# A nanobody against an S1 motif domain-containing protein

A glutamate on one strand of the target, an S1 motif domain-containing protein from an unclassified Synechococcus, sits where two loops of a nanobody meet. Around it lie several aspartates and a few hydrophobic side chains. All structures and outcomes here are computed rather than measured.

Target sequence: MARKNRRKIRGTDGDDELIGTKKKNKLYGYDGDDVIDGGAGGKNKAWGGNGADTFVTRDSKGYLKIMDFEVGRDLIEFCGCASTRIEMRGDNAWILKGSTVKAVVVGVDESDLTMDFANGIIF

Starting binder: EVQLVESGGRLVRTGGSLRLSCAASGLTFGFYYMSWFRQAPGKEREVVADISLSGYNTWHADFVKGRFTISRDNAKNTVYLQMNSLKPEDTAVYYCARRKPHDPGEYDHWGQGTQVTVSS

Backbone model:
């Protein structure tokens, strides 16, 4: 019985664009080069899967917890704003715009991430 | 097959304004960053502005900053360039192009261009 599956958004093994709802979502890209955007709502969890995936941050109160970021392959899109920084909290890299959390990169050290402000990407 | 078609270029006087459009055919518009380039006769093509997938992030070259604004409407598969306070040195053919976020500087499709001429 698939009750409560409306919070899960699943791609295919091809290139997909996943856009969350106003609620907390779990977003699964699977294979392919995916674009994953948590939408306007709360604290979202995202798995890019295999492929070169792009995790989109928004200028909103929600954020994206990236569970399987692949250094050297995946990207995070951010505003390119000078107020953006990366801060380690435990084993996770937290991406902040001022005091607002935009993403959490689970299990990745900030020394393995590069901020390209001109292109608005972290990789 | 993907096609990019620019429109809106014309002759305009110094200080004037124009809005360029670039209509994309095909599926997958939302998977690509979009860019405007320009090329004056005998000069190298140069980037004018870039826009990210959702339009949340935009970048503008210093020589157009405060005067030009890139935007996109993913429901219409269209990217725009609003050009204000035009100067004679803005005279060029303007091209739109697309790239994947993972391949900065590697554009896989280009439009045919639209001519902008700014008279004194």
């Amino acid at each position: 019985m698939a009750r409560k599956n409306r919070r899960k958004i699943r791609g295919t093994d091809g290139d997909d664009e996943l856009i969350g709802t106003k609620k907390k979502n779990k977003l699964y890209g699977y294979d392919g080069d995916d674009v994953i955007d948590g939408g306007a709502g709360g604290k979202n969890k995202a798995w890019g899967g295999n492929g070169a995936d792009t995790f989109v941050t928004r200028d909103s109160k929600g954020y994206l917890k990236i569970m399987d970021f692949e250094v050297g392959r995946d990207l995070i899109e951010f505003c390119g704003c000078a107020s953006t920084r990366i801060e380690m909290r435990g084993d996770n890299a937290w991406i902040l715009k001022g005091s607002t959390v935009k993403a959490v990169v689970v299990g990745v050290d900030e020394s393995d991430l590069t901020m390209d402000f001109a292109n608005g990407i972290i990789f | 097959e993907v096609q990019l078609v620019e429109s809106g270029g014309r002759l305009v006087r110094t200080g004037g304004s124009l809005r360029l459009s670039c209509a994309a055919s095909g599926l997958t518009f939302g998977f690509y960053y979009m860019s405007w380039f320009r090329q004056a006769p005998g000069k190298e093509r140069e980037v004018v502005a870039d826009i990210s997938l959702s339009g949340y992030n935009t970048w503008h070259a210093d020589f157009v900053k405060g005067r030009f604004t890139i935007s996109r409407d993913n429901a219409k598969n269209t990217v725009y360039l609003q050009m204000n306070s035009l100067k004679p040195e803005d005279t060029a053919v303007y091209y739109c192009a697309r790239r994947k976020p993972h391949d900065p500087g590697e554009y896989d499709h280009w439009g045919q261009g639209t001519q902008v001429t700014v008279s004194s």

Numbering is sequential along each chain, with no antibody scheme. The glutamate is target E77, initially hydrogen-bonded to binder Y33 in CDR1 and S52 in CDR2. Each trial changes the current lead, the best binder design so far.

## CDR1 and CDR3 among the acidic residues

Does F31→M reduce the binder's predicted affinity? No, it seems to increase greatly. In CDR1, phenylalanine rests against target D15 and D16. Methionine keeps both contacts and adds E17 and V35, perhaps because a flexible chain follows this surface better than a rigid ring. CDR2 also gains contacts with target E77 and F78. This variant becomes the current lead.

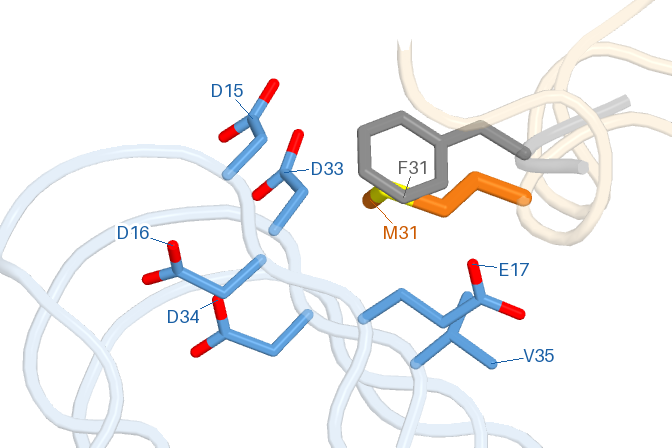
F31→M, with the old side chain gray, the new one orange and target residues, including D15, D16, E17 and V35, blue. Only one of the repeated predictions is pictured each time, with dashes for its possible hydrogen bonds; the text goes by what most predictions agree on, which may be fewer bonds.

What's the verdict on H102→K? Unfavorable: much weaker predicted binding. This CDR3 histidine lies against target A52, D53 and L75 and hydrogen-bonds to the backbone of R73. With lysine, the binder cannot be placed reliably. A positive charge near aspartates apparently cannot replace a compact, hydrogen-bonding ring.

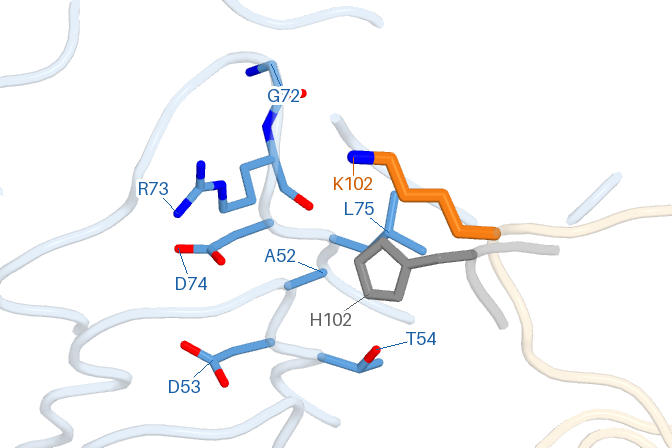
H102→K laid onto the earlier pose, near target A52, D53, R73 and L75.

Could G30→A cost the binder some of its grip? Yes, the modelled grip loosens. Glycine in CDR1 grazes target E17 and V35, while alanine grazes only E17. Binder K100 gains a salt bridge to target D33, but CDR2 loses contacts with target T57 and G120, suggesting that even a methyl group alters how the binder sits.

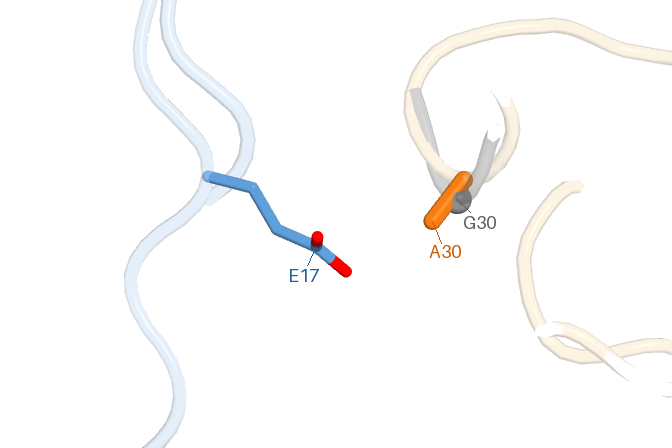
G30→A beside target E17.

Does the G30→S variant bind more tightly than the current lead? No, binding is predicted to be weaker. Serine turns glycine's faint contact with target E17 into a hydrogen bond, and the K100 salt bridge to target D33 appears again. However, binder S52 lets go of target E77, and binder Y56 of target T57. Those losses may outweigh the gains.

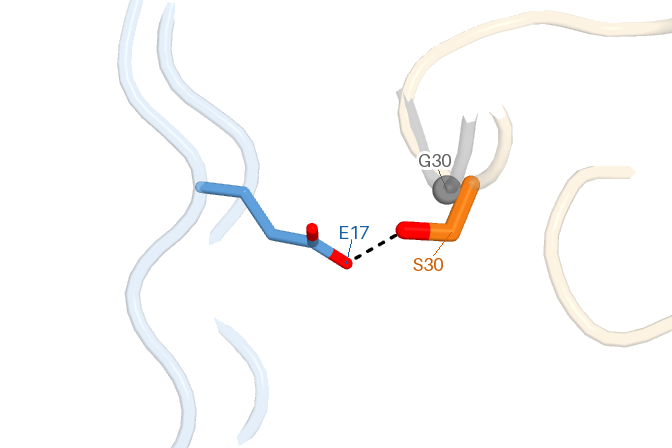
G30→S beside target E17.

## Across the binding loops

Would Y56→K/P101→I tighten or loosen the grip? Loosen it greatly, by prediction. Binder Y56 in CDR2 spreads over target T57, R58, D59, F78 and C79, while P101 in CDR3 only brushes target T54 and L75. The variant has no dependable pose. Losing either the broad aromatic face or proline's stiffness could be responsible.

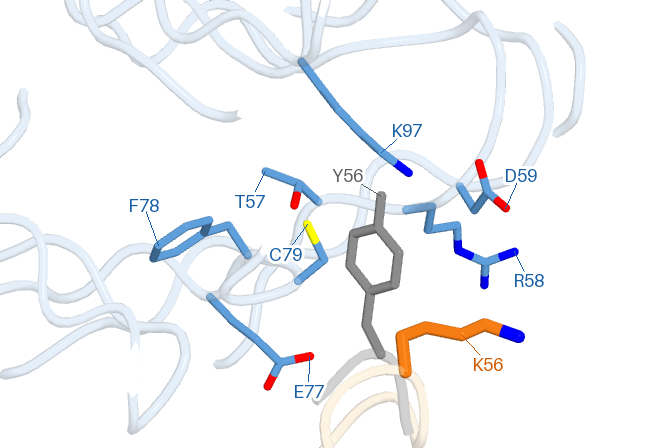
Y56→K laid onto the earlier pose, near target T57, R58, D59, F78 and C79.

Does G30→Y reduce affinity for the target? Yes, computed affinity decreases. Tyrosine reaches further than glycine, hydrogen-bonding to the backbone of target D15 and lying against D16 and E17. Although binder N57 gains a hydrogen bond to target E77, M31 loses target D16, E17 and V35. The ring seems to displace its own neighbor.

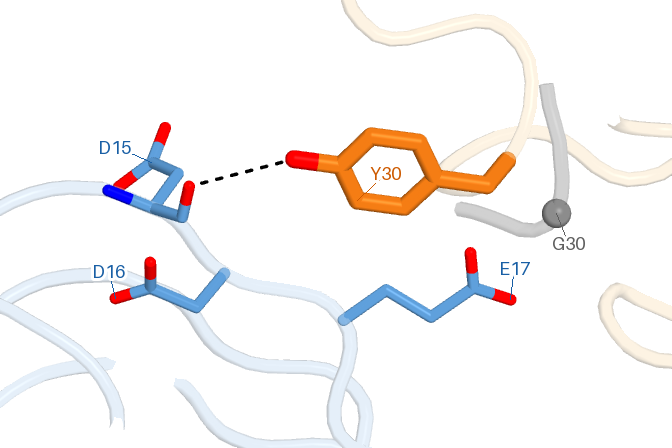
G30→Y beside target D15, D16 and E17.

What's the verdict on Y33→F/L53→F? Unfavorable: far weaker binding is expected. Binder Y33 lightly touches target E77, N119 and I121. L53 in CDR2 nestles against target V35, T54 and E77, and its backbone hydrogen-bonds to E77. Removing a hydroxyl and enlarging the leucine together leave no trustworthy pose, and their effects cannot be separated.

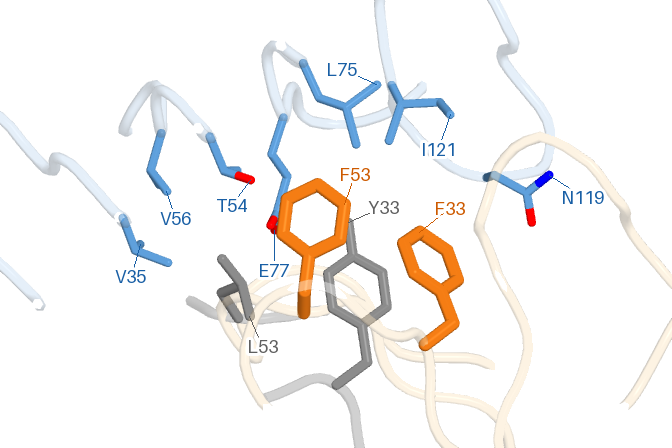
Y33→F/L53→F among target V35, T54, E77, N119 and I121.

## The CDR1 and CDR3 contact patches

Could M31→R cost the binder some grip? Yes, the predicted grip loosens sharply. Methionine's contacts with target D15, D16, E17 and V35 give way to an uncertain placement. Arginine looks complementary to these acids, but phenylalanine also fares poorly here, so shape and nonpolar fit may matter more than charge.

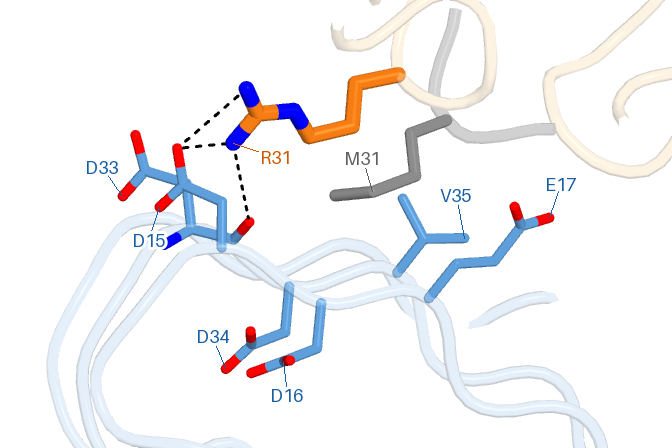
M31→R near target D15, D16, E17 and V35.

Does the M31→F/H102→A variant bind more tightly than the current lead? No, modelled binding is far weaker, and no clear pose emerges. Phenylalanine restores the poorer starting residue beside target D15 and D16, while alanine removes the ring that meets target A52, D53 and L75. Alanine's own share of the loss is unknown.

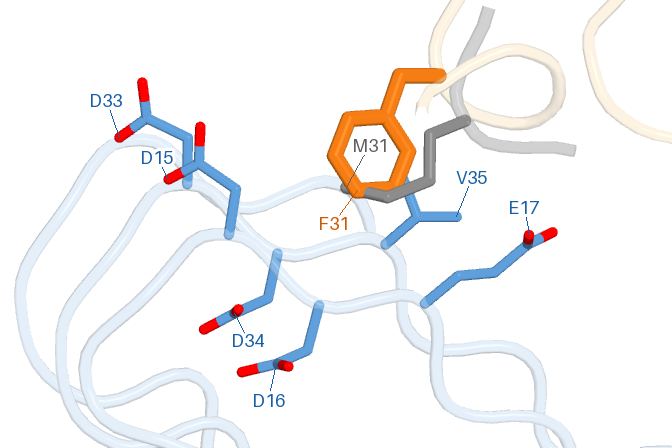
M31→F near target D15, D16, E17 and V35.

Would G30→S/H102→P tighten or loosen the grip? It is predicted to loosen greatly. Serine beside target E17 is already unfavorable alone. Proline cannot make histidine's hydrogen bond to target R73 and may also bend CDR3, though the placement is too uncertain to show this.

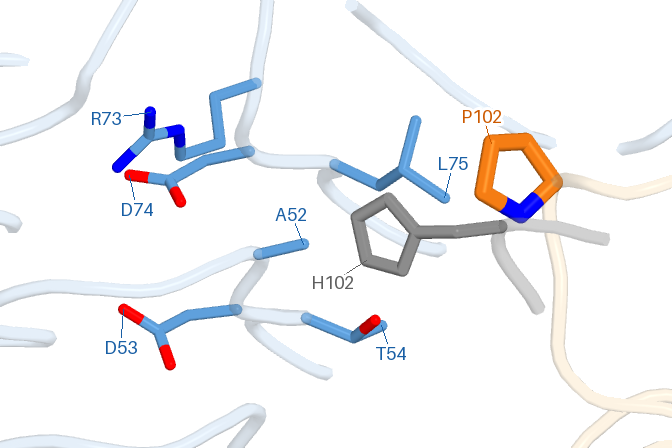
H102→P laid onto the earlier pose, near target A52, D53, R73 and L75.

Does H102→P alone reduce affinity? Yes, predicted affinity falls steeply, again without a reliable pose. Proline is therefore enough to cause a large loss with binder G30 intact. As with lysine, the likely cost is histidine's fit against target A52, D53 and L75 and its bond to R73.

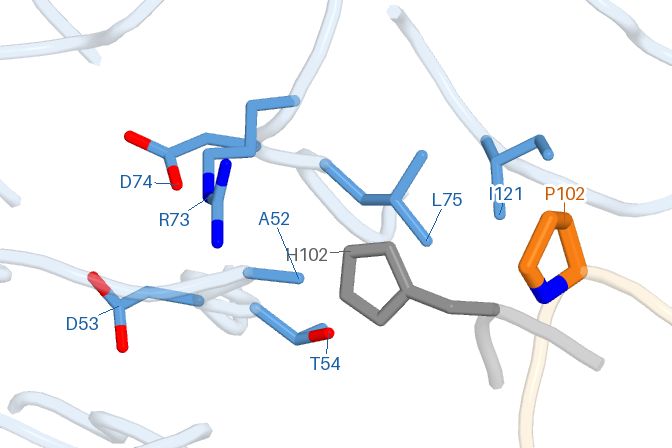
H102→P near target A52, D53, R73 and L75.

What's the verdict on M31→N/H102→A? Unfavorable: much weaker computed binding. Asparagine is shorter and more polar than methionine and may not reach target V35, while alanine has no side chain able to bond to target R73. With both patches altered and no settled pose, neither change can be singled out.

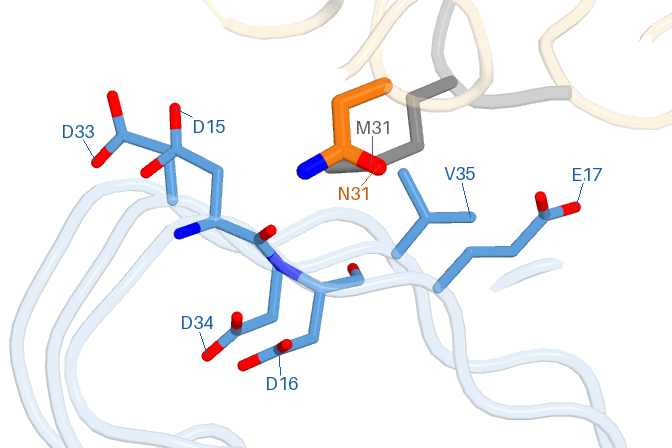
M31→N near target D15, D16, E17 and V35.

Could K100→R/H102→A cost the binder some grip? Yes, the modelled grip loosens greatly. Binder K100 in CDR3 forms a salt bridge with target D15, which arginine could in principle keep, yet the variant finds no convincing position. Suspicion falls on the missing histidine, although this trial does not isolate it.

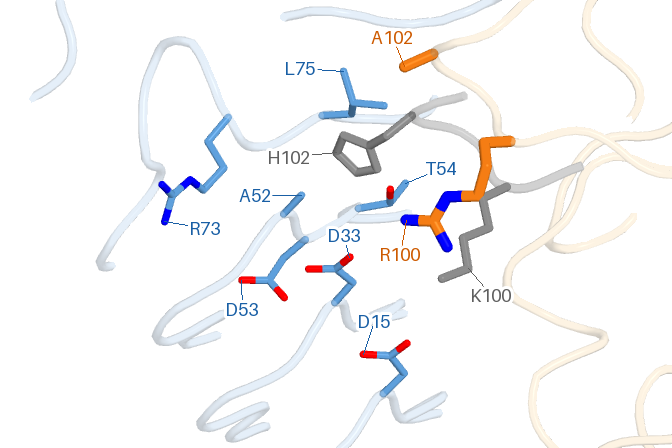
K100→R/H102→A near target D15, D33, A52, R73 and L75.

## CDR2 around target E77

Does the N57→Y variant bind more tightly than the current lead? No, predicted binding is weaker. Asparagine hydrogen-bonds to the backbone of target C79 and touches C79 and G120. Tyrosine instead bonds to target T57 and covers E77, F78 and C79. CDR3 gains contacts too, but binder L53 and S54 lose contacts with target E77, and Y56 leaves target T57. The larger ring may gain its hold at its neighbors' expense.

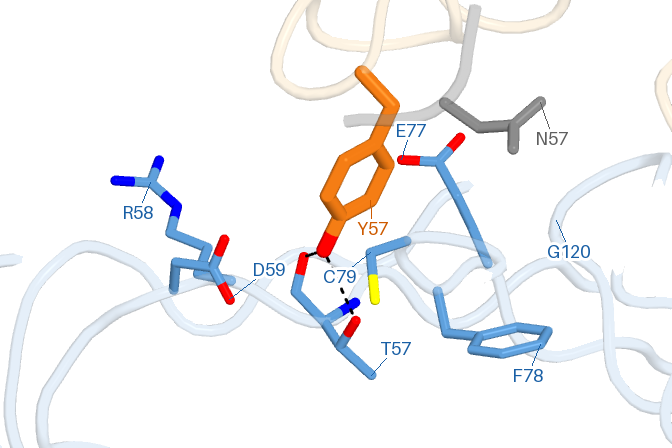
N57→Y among target T57, E77, F78, C79 and G120.

Would S52→R/S54→L tighten or loosen the grip? Tighten it, by prediction. Both serines hydrogen-bond to target E77. In their place, arginine lies along E77 and bonds to the backbone of target A118, while leucine rests on target D37. The pose shifts: binder Y33 settles against target E77 and I121, and Y56 bonds to target R58 while leaving T57 and D59. Binder L53 also stops packing against E77. Longer reach may explain the gain, but neither change can take the credit alone. Both are carried forward.

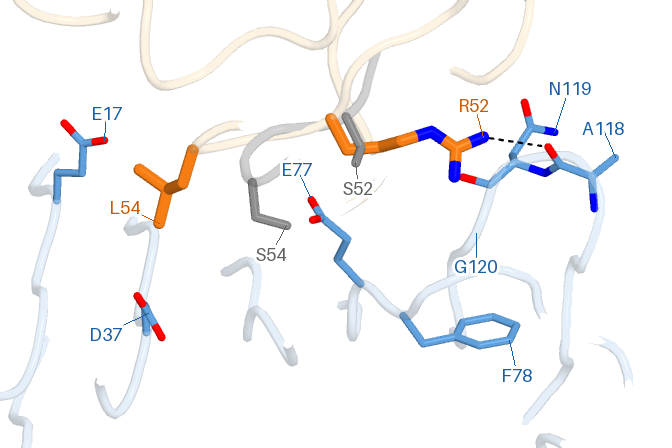
S52→R/S54→L near target D37, E77 and A118.

## The whole interface

The best design of the series carries F31→M/S52→R/S54→L. It is predicted to bind far better than the start, with moderate confidence in the modelled interface.

Final binder: EVQLVESGGRLVRTGGSLRLSCAASGLTFGMYYMSWFRQAPGKEREVVADIRLLGYNTWHADFVKGRFTISRDNAKNTVYLQMNSLKPEDTAVYYCARRKPHDPGEYDHWGQGTQVTVSS

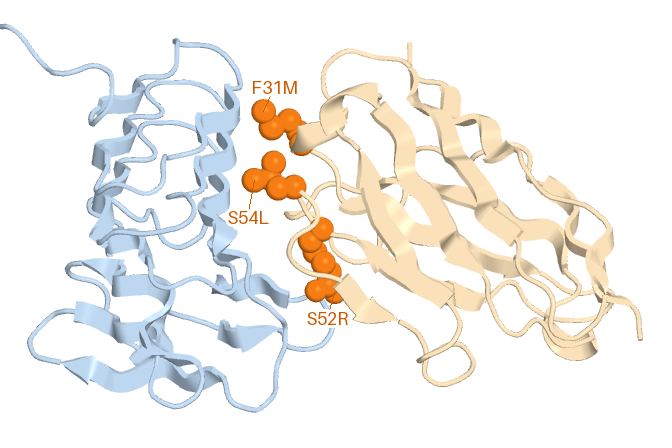
The final complex, with the target pale blue, the binder pale orange and side chains that differ from the start as orange spheres.

The predictions favor a flexible, nonpolar methionine at binder position 31, against target D15, D16 and V35, and a histidine at 102, which meets target A52 and L75 and bonds to the backbone of R73. Around target E77, they favor the longer binder pair R52 and L54, with a small polar asparagine at 57. Binder Y33, L53, Y56 and P101 also carry contacts and seem worth keeping, though each is changed only in a pair.

They disfavor replacing binder G30 with alanine, serine or tyrosine, putting an aromatic ring at 31 or 57, and adding positive charge at 31 or 102 merely because the target is acidic. On this surface, a new contact is best judged together with what the rest of the binder gives up.